A lone tryptophan stands out in this site on a gene transfer agent protein from Hyphomicrobiales, a surface built mostly of strands where hydrophobic side chains lie among arginines and histidines. The binder is an antibody Fv, numbered sequentially along each chain. All structures and binding outcomes here are computed, and none has been tested by experiment.

Target: MSHPSAELQTTILGALTADAALTKLLGGPKIFDRVPERASFPYLTLGRTAVIDWSTGTEDGAEHILTLHVWAKGGSKQETYEIMDKIAGRLNDASLPLETHRLVNLRLQFAEARQEPDSPAYHGILRFRAVTEPLAS

Starting Fv: VH: QVQLQQSGAELMKPGASVKISCKATGYTFYVYFMAWVKQRPGHGLEWIGEIDPLLGYTNYNEKFKGKATFTADTSSNTAYMQLSSLTSEDSAVYYCARLDLDDVELDYWGQGTTLTVSS VL: DIQMTQTTSSLSASLGDRVTISCRASQDIDDYLNWYQQKPDGTVKLLIYYADELYSGVPSRFSGSGSGTDYSLTISNLEQEDIATYFCQQGEILRLTFGGGTKLEIK

At the start, VH covers the target's Ile65, Phe110 and Ile125, while VL meets Arg34, Arg48 and the strand from Ala50 to Ile52. Each variant is made from, and compared with, the best so far, called the working design.

## Variant 1: VH L101Y

Modelling VH L101Y against the target places it below the working design. Leu101, in CDR-H3, only grazes the target's Arg48, Ala50, Ile65, Thr67 and Arg127. With tyrosine the complex has no dependable placement, so perhaps this space cannot take a large ring.

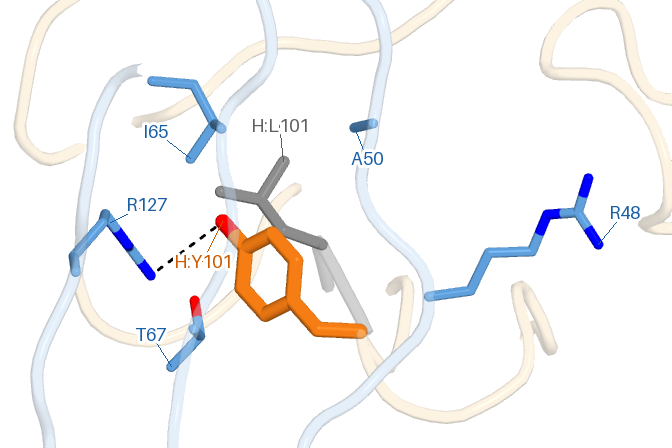
VH L101Y beside target Arg48, Ala50, Ile65, Thr67 and Arg127, with the old side chain gray, the new one orange and target residues blue. Each close-up shows one of several predicted models, with close polar atoms joined by dashes; some don't hold up in repeat predictions, and the text doesn't count them.

## Variant 2: VH L101I

Introduced into the working design, VH L101I produces a predicted loss in binding. Isoleucine matches leucine in size but branches nearer the backbone, and the Fv's position again becomes uncertain. Shape seems to matter here despite leucine's light contacts.

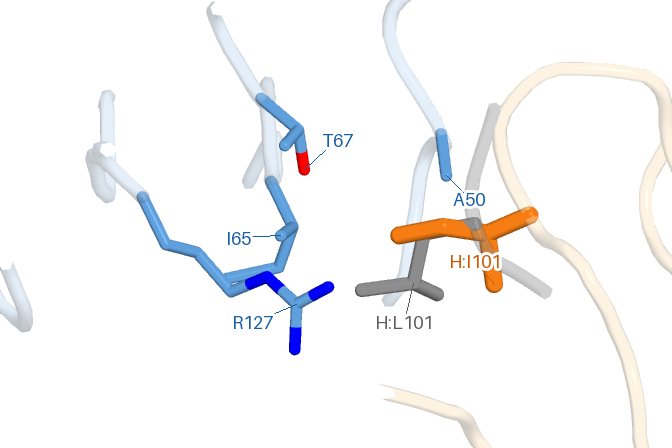
VH L101I with target Ala50, Ile65, Thr67 and Arg127.

## Variant 3: VH Y30L

Predicted binding with VH Y30L holds about steady. In CDR-H1, Tyr30's hydrogen bond to target Glu112 gives way to leucine packing on Phe110 and a backbone hydrogen bond to Arg127. The Fv shifts: VH Leu54 gains target Arg127, while VH Leu55, VH Tyr57 and VL Leu94 each lose a contact. These changes may cancel, and Tyr30 stays.

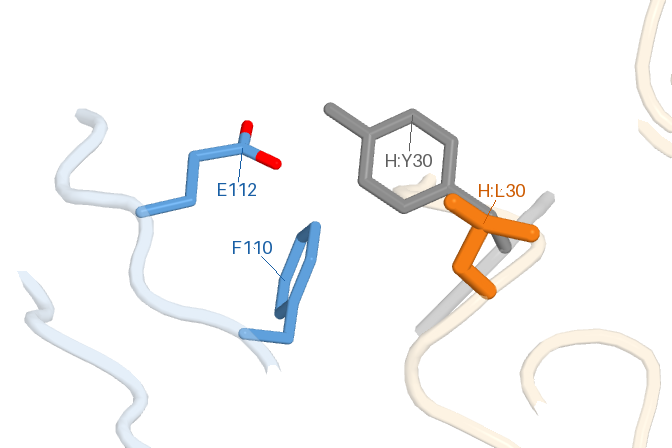
VH Y30L near target Phe110 and Glu112.

## Variant 4: VL Y50L

The modelled interface after VL Y50L is plausibly more stable. Tyr50, in CDR-L2, rests against target Arg34, whereas leucine makes no lasting contact with the target. The contacts do not explain the gain. Y50L enters the working design.

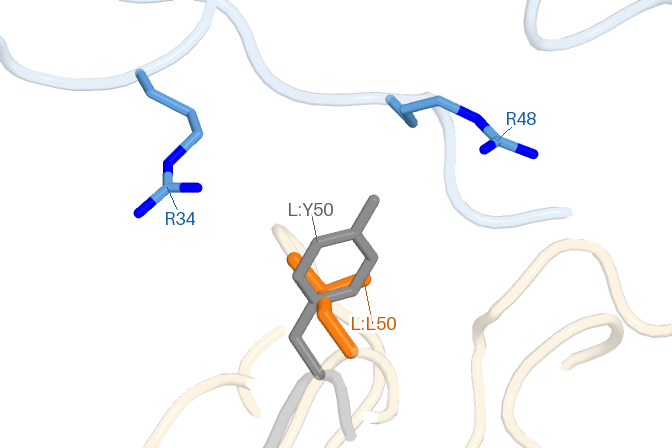
VL Y50L near target Arg34 and Arg48.

## Variant 5: VH L55I/VL Y32F

What VH L55I/VL Y32F does to predicted binding is reduce it sharply. Leu55, in CDR-H2, only brushes target Gln109, but Tyr32, in CDR-L1, both lies against Arg48 and hydrogen bonds to it. The variant cannot be placed reliably. Losing the tyrosine hydroxyl is a possible cause, though the two mutations cannot be separated.

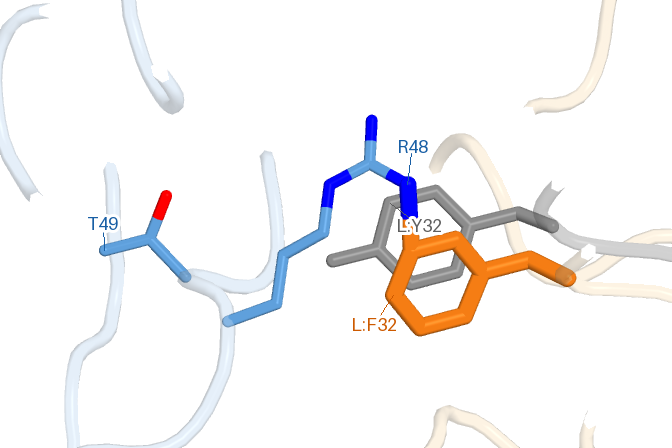
VL Y32F with target Arg48 and Thr49.

## Variant 6: VL Y32D

The prediction for VL Y32D puts it below the working design. Aspartate might be expected to pair with target Arg48, yet no clear binding arrangement emerges. It is short and offers no flat face to the arginine, so this position may need tyrosine's ring and hydroxyl together.

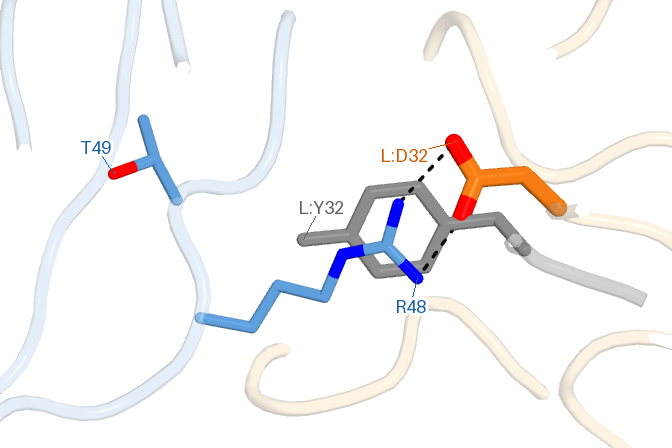
VL Y32D with target Arg48 and Thr49.

## Variant 7: VL E53Y

In the working design, VL E53Y produces no net change in computed binding. Glu53, in CDR-L2, forms a salt bridge with target Arg34, and tyrosine packs against that same residue. Arginine can partner either an acid or an aromatic ring, and here the two appear comparable. Glu53 is retained.

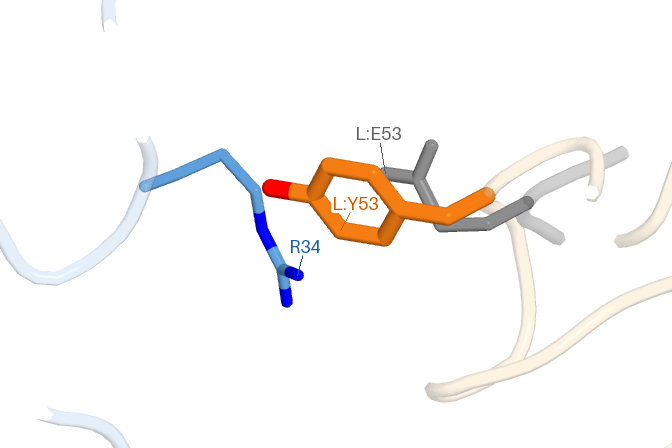
VL E53Y facing target Arg34.

## Variant 8: VH V104I

Predicted binding with VH V104I worsens. Valine and isoleucine at this CDR-H3 position both sit against target Ala50, so the contacts show no clear cause. The extra carbon gains no new partner and may crowd a close fit.

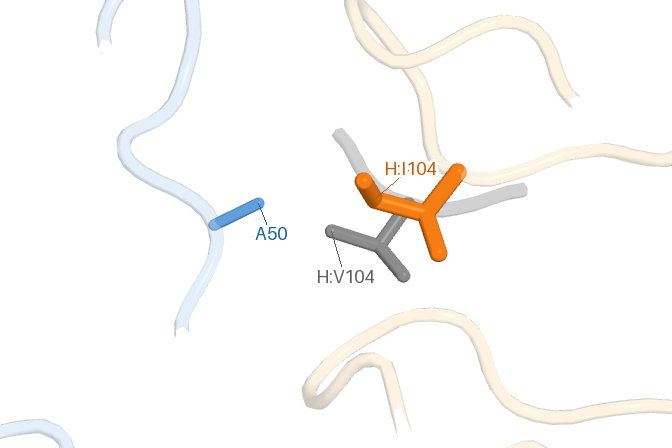
VH V104I against target Ala50.

## Variant 9: VH T28D/V31R

After VH T28D/V31R, the computed interface is plausibly much less stable. In CDR-H1, Thr28 skims target Arg114 and Val31 packs on Ile125; the variant has no trustworthy docking position. Arginine at 31 would bring positive charge to a hydrophobic contact near target Arg114 and Arg127, but either mutation could be responsible.

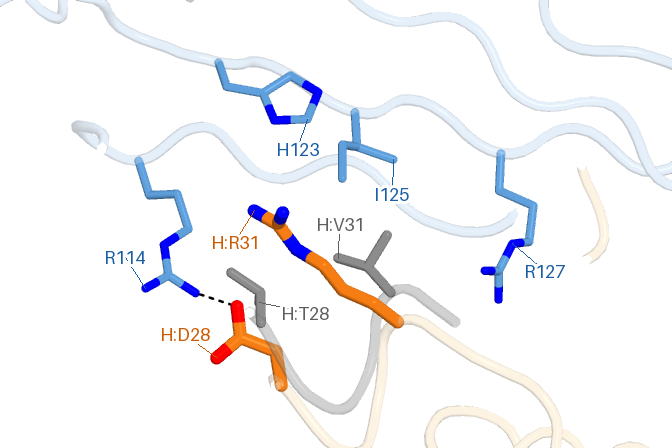
VH T28D/V31R near target Arg114, His123, Ile125 and Arg127.

## Variant 10: VL L94S

The effect of VL L94S on predicted binding is a large reduction. Leu94, in CDR-L3, lies across target Ala50, Val51 and Ile52, and its backbone hydrogen bonds to that of Val51. With serine the Fv finds no settled position. Serine could still make the backbone bond, which suggests that the hydrophobic side chain holds the loop against this strand.

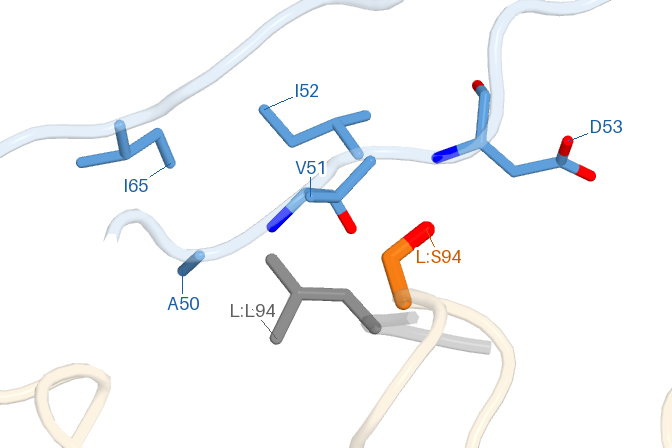
VL L94S, laid onto the earlier design's pose, with target Ala50, Val51, Ile52, Asp53 and Ile65.

## Variant 11: VH L101A

Modelling places VH L101A far below the working design. In the current complex Leu101 packs on target Ile65, and trimming it to a methyl group leaves the binding geometry unresolved. Since larger, reshaped and smaller side chains all fare worse, leucine probably fits this space closely.

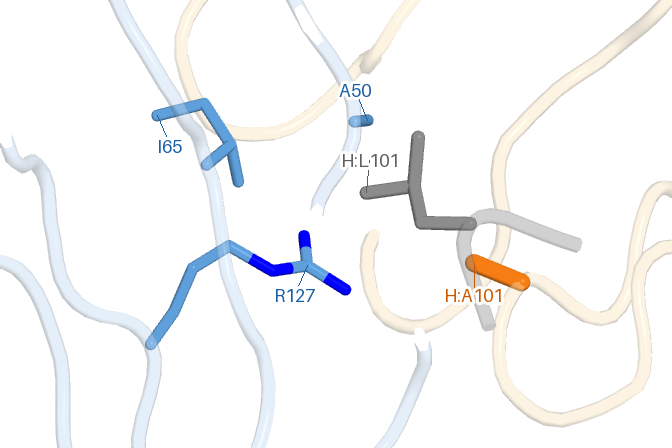
VH L101A with target Ala50, Ile65 and Arg127.

## Variant 12: VH D52V/L101P

Introducing VH D52V/L101P produces a large predicted loss in binding. Asp52, in CDR-H2, is only lightly in touch with target Arg127, while Leu101 rests on Ile65. No credible placement survives. Valine removes a charge, and proline replaces leucine while constraining the backbone; their separate costs are unknown.

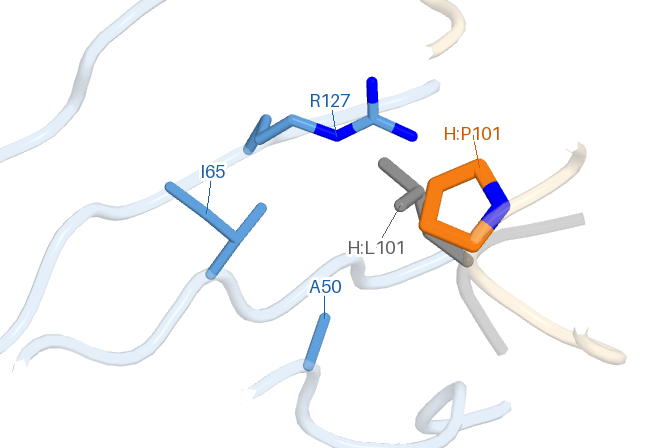
VH L101P with target Ala50, Ile65 and Arg127.

## Variant 13: VH F33P

Expected binding with VH F33P worsens greatly. Phe33, in CDR-H1, shares target Ile65 with VH Leu101, and with proline the complex becomes ill defined. Proline lacks both the aromatic ring and a backbone NH, so lost packing or a distorted loop could be the reason.

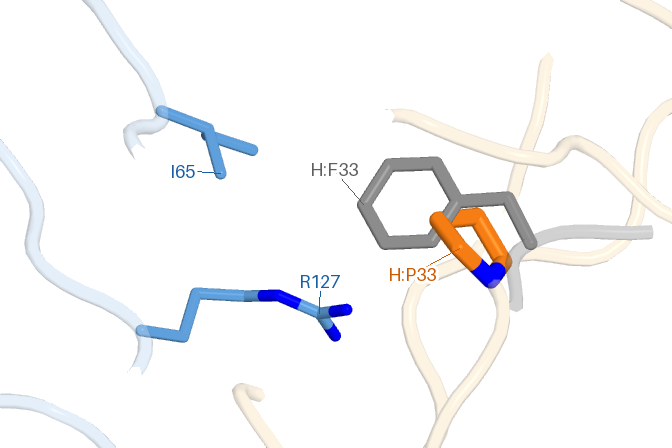
VH F33P near target Ile65 and Arg127.

## Variant 14: VH V31Y

The predicted interface after VH V31Y is plausibly more stable. Val31 packs only on target Ile125. Tyrosine keeps that contact, extends to Phe110 and Arg114, and hydrogen bonds to Glu112, while neighbouring VH Tyr30 also gains Phe110. A broad ring with a polar tip seems well suited to this mixed hydrophobic and charged patch. V31Y joins Y50L in the working design.

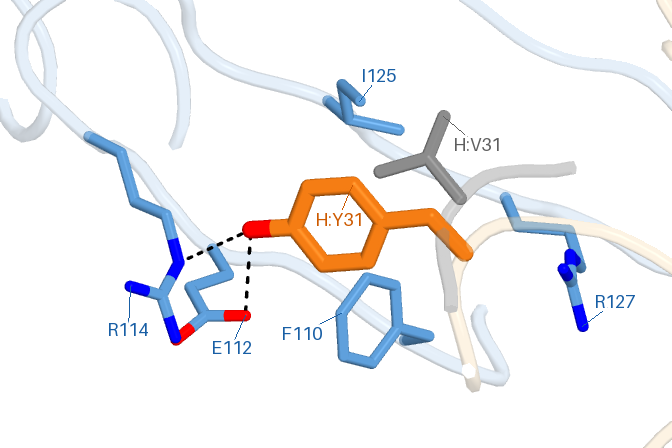
VH V31Y among target Phe110, Glu112, Arg114, Ile125 and Arg127.

## Variant 15: VH D103E

What VH D103E does to computed binding is reduce it. Neither acid at this CDR-H3 position touches the target consistently. Elsewhere, VL Glu92 gains a salt bridge with target Arg48, but VH Phe33 loses its packing on Ile65 and VH Asp102 its packing on His69. The longer side chain may act indirectly, by rearranging the loop.

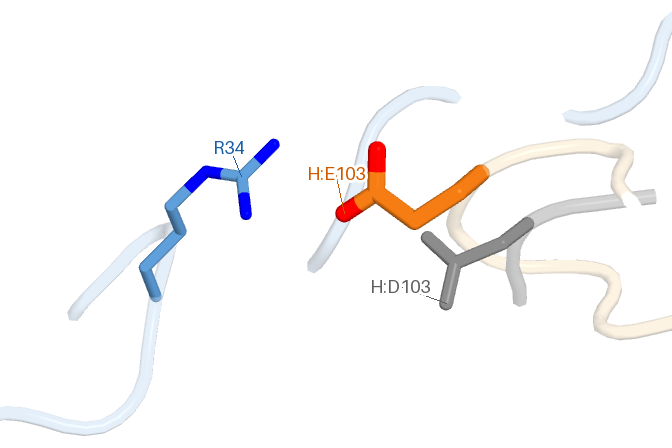
VH D103E with target Arg34.

## Variant 16: VH Y30D/L54V

The prediction for VH Y30D/L54V places it far above the working design. Tyr30 packs on target Phe110 and hydrogen bonds to Glu112. Aspartate instead forms a salt bridge with Arg114 and lies against Glu112, despite their like charges. In CDR-H2, valine keeps Leu54's contact with Phe110.

VH Tyr31 gives up its Phe110 packing and its earlier Glu112 bond, and now hydrogen bonds to the target backbone at Glu112, Arg114 and His123. VH Asp52 loses a salt bridge with target Arg127. The smaller side chains may let Tyr31 settle better, but neither mutation can take the credit alone. Both are kept.

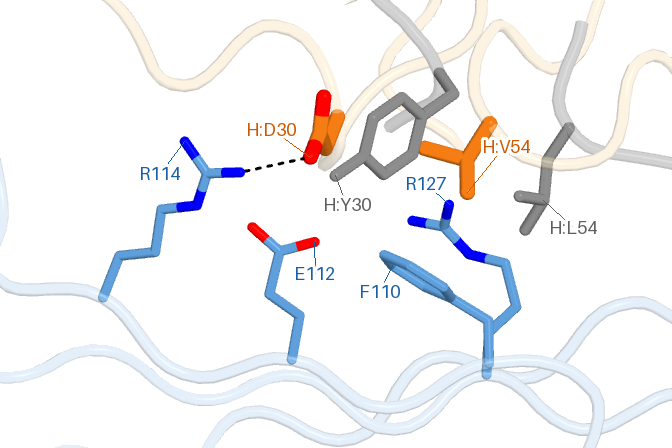
VH Y30D/L54V with target Phe110, Glu112, Arg114 and Arg127.

## What the target asks of a binder

The best design carries VH Y30D/V31Y/L54V and VL Y50L. It has a confidently modelled interface and is predicted to bind far better than the starting Fv.

Final Fv: VH: QVQLQQSGAELMKPGASVKISCKATGYTFDYYFMAWVKQRPGHGLEWIGEIDPVLGYTNYNEKFKGKATFTADTSSNTAYMQLSSLTSEDSAVYYCARLDLDDVELDYWGQGTTLTVSS VL: DIQMTQTTSSLSASLGDRVTISCRASQDIDDYLNWYQQKPDGTVKLLIYLADELYSGVPSRFSGSGSGTDYSLTISNLEQEDIATYFCQQGEILRLTFGGGTKLEIK

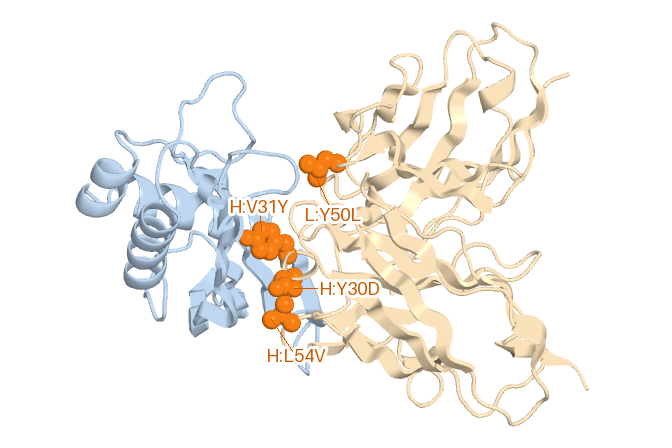
The whole final complex, target pale blue and binder pale orange, with side chains that differ from the start as orange spheres.

The predictions favor closely fitted hydrophobic side chains on the target's strands: VH Phe33 and Leu101 on Ile65, VH Val104 on Ala50, and VL Leu94 along Ala50 to Ile52. The tryptophan, target Trp54, is met by VL Ile93, which no variant tests.

Where the surface is partly polar, they favor tyrosine, at VH 31 to cover Ile125 and bond to the target backbone, and at VL 32 against Arg48. Aspartate at VH 30 beside Arg114 is favored together with valine at VH 54 on Phe110. Near Arg34, VL 53 accepts glutamate or tyrosine, and VL 50 does better with leucine than tyrosine.

They argue against replacing VH Leu101, shrinking VL Leu94, putting proline at VH 33, or lengthening VH Asp103 or Val104. Placing an opposite charge near a target arginine is not enough in itself, as VL Y32D shows.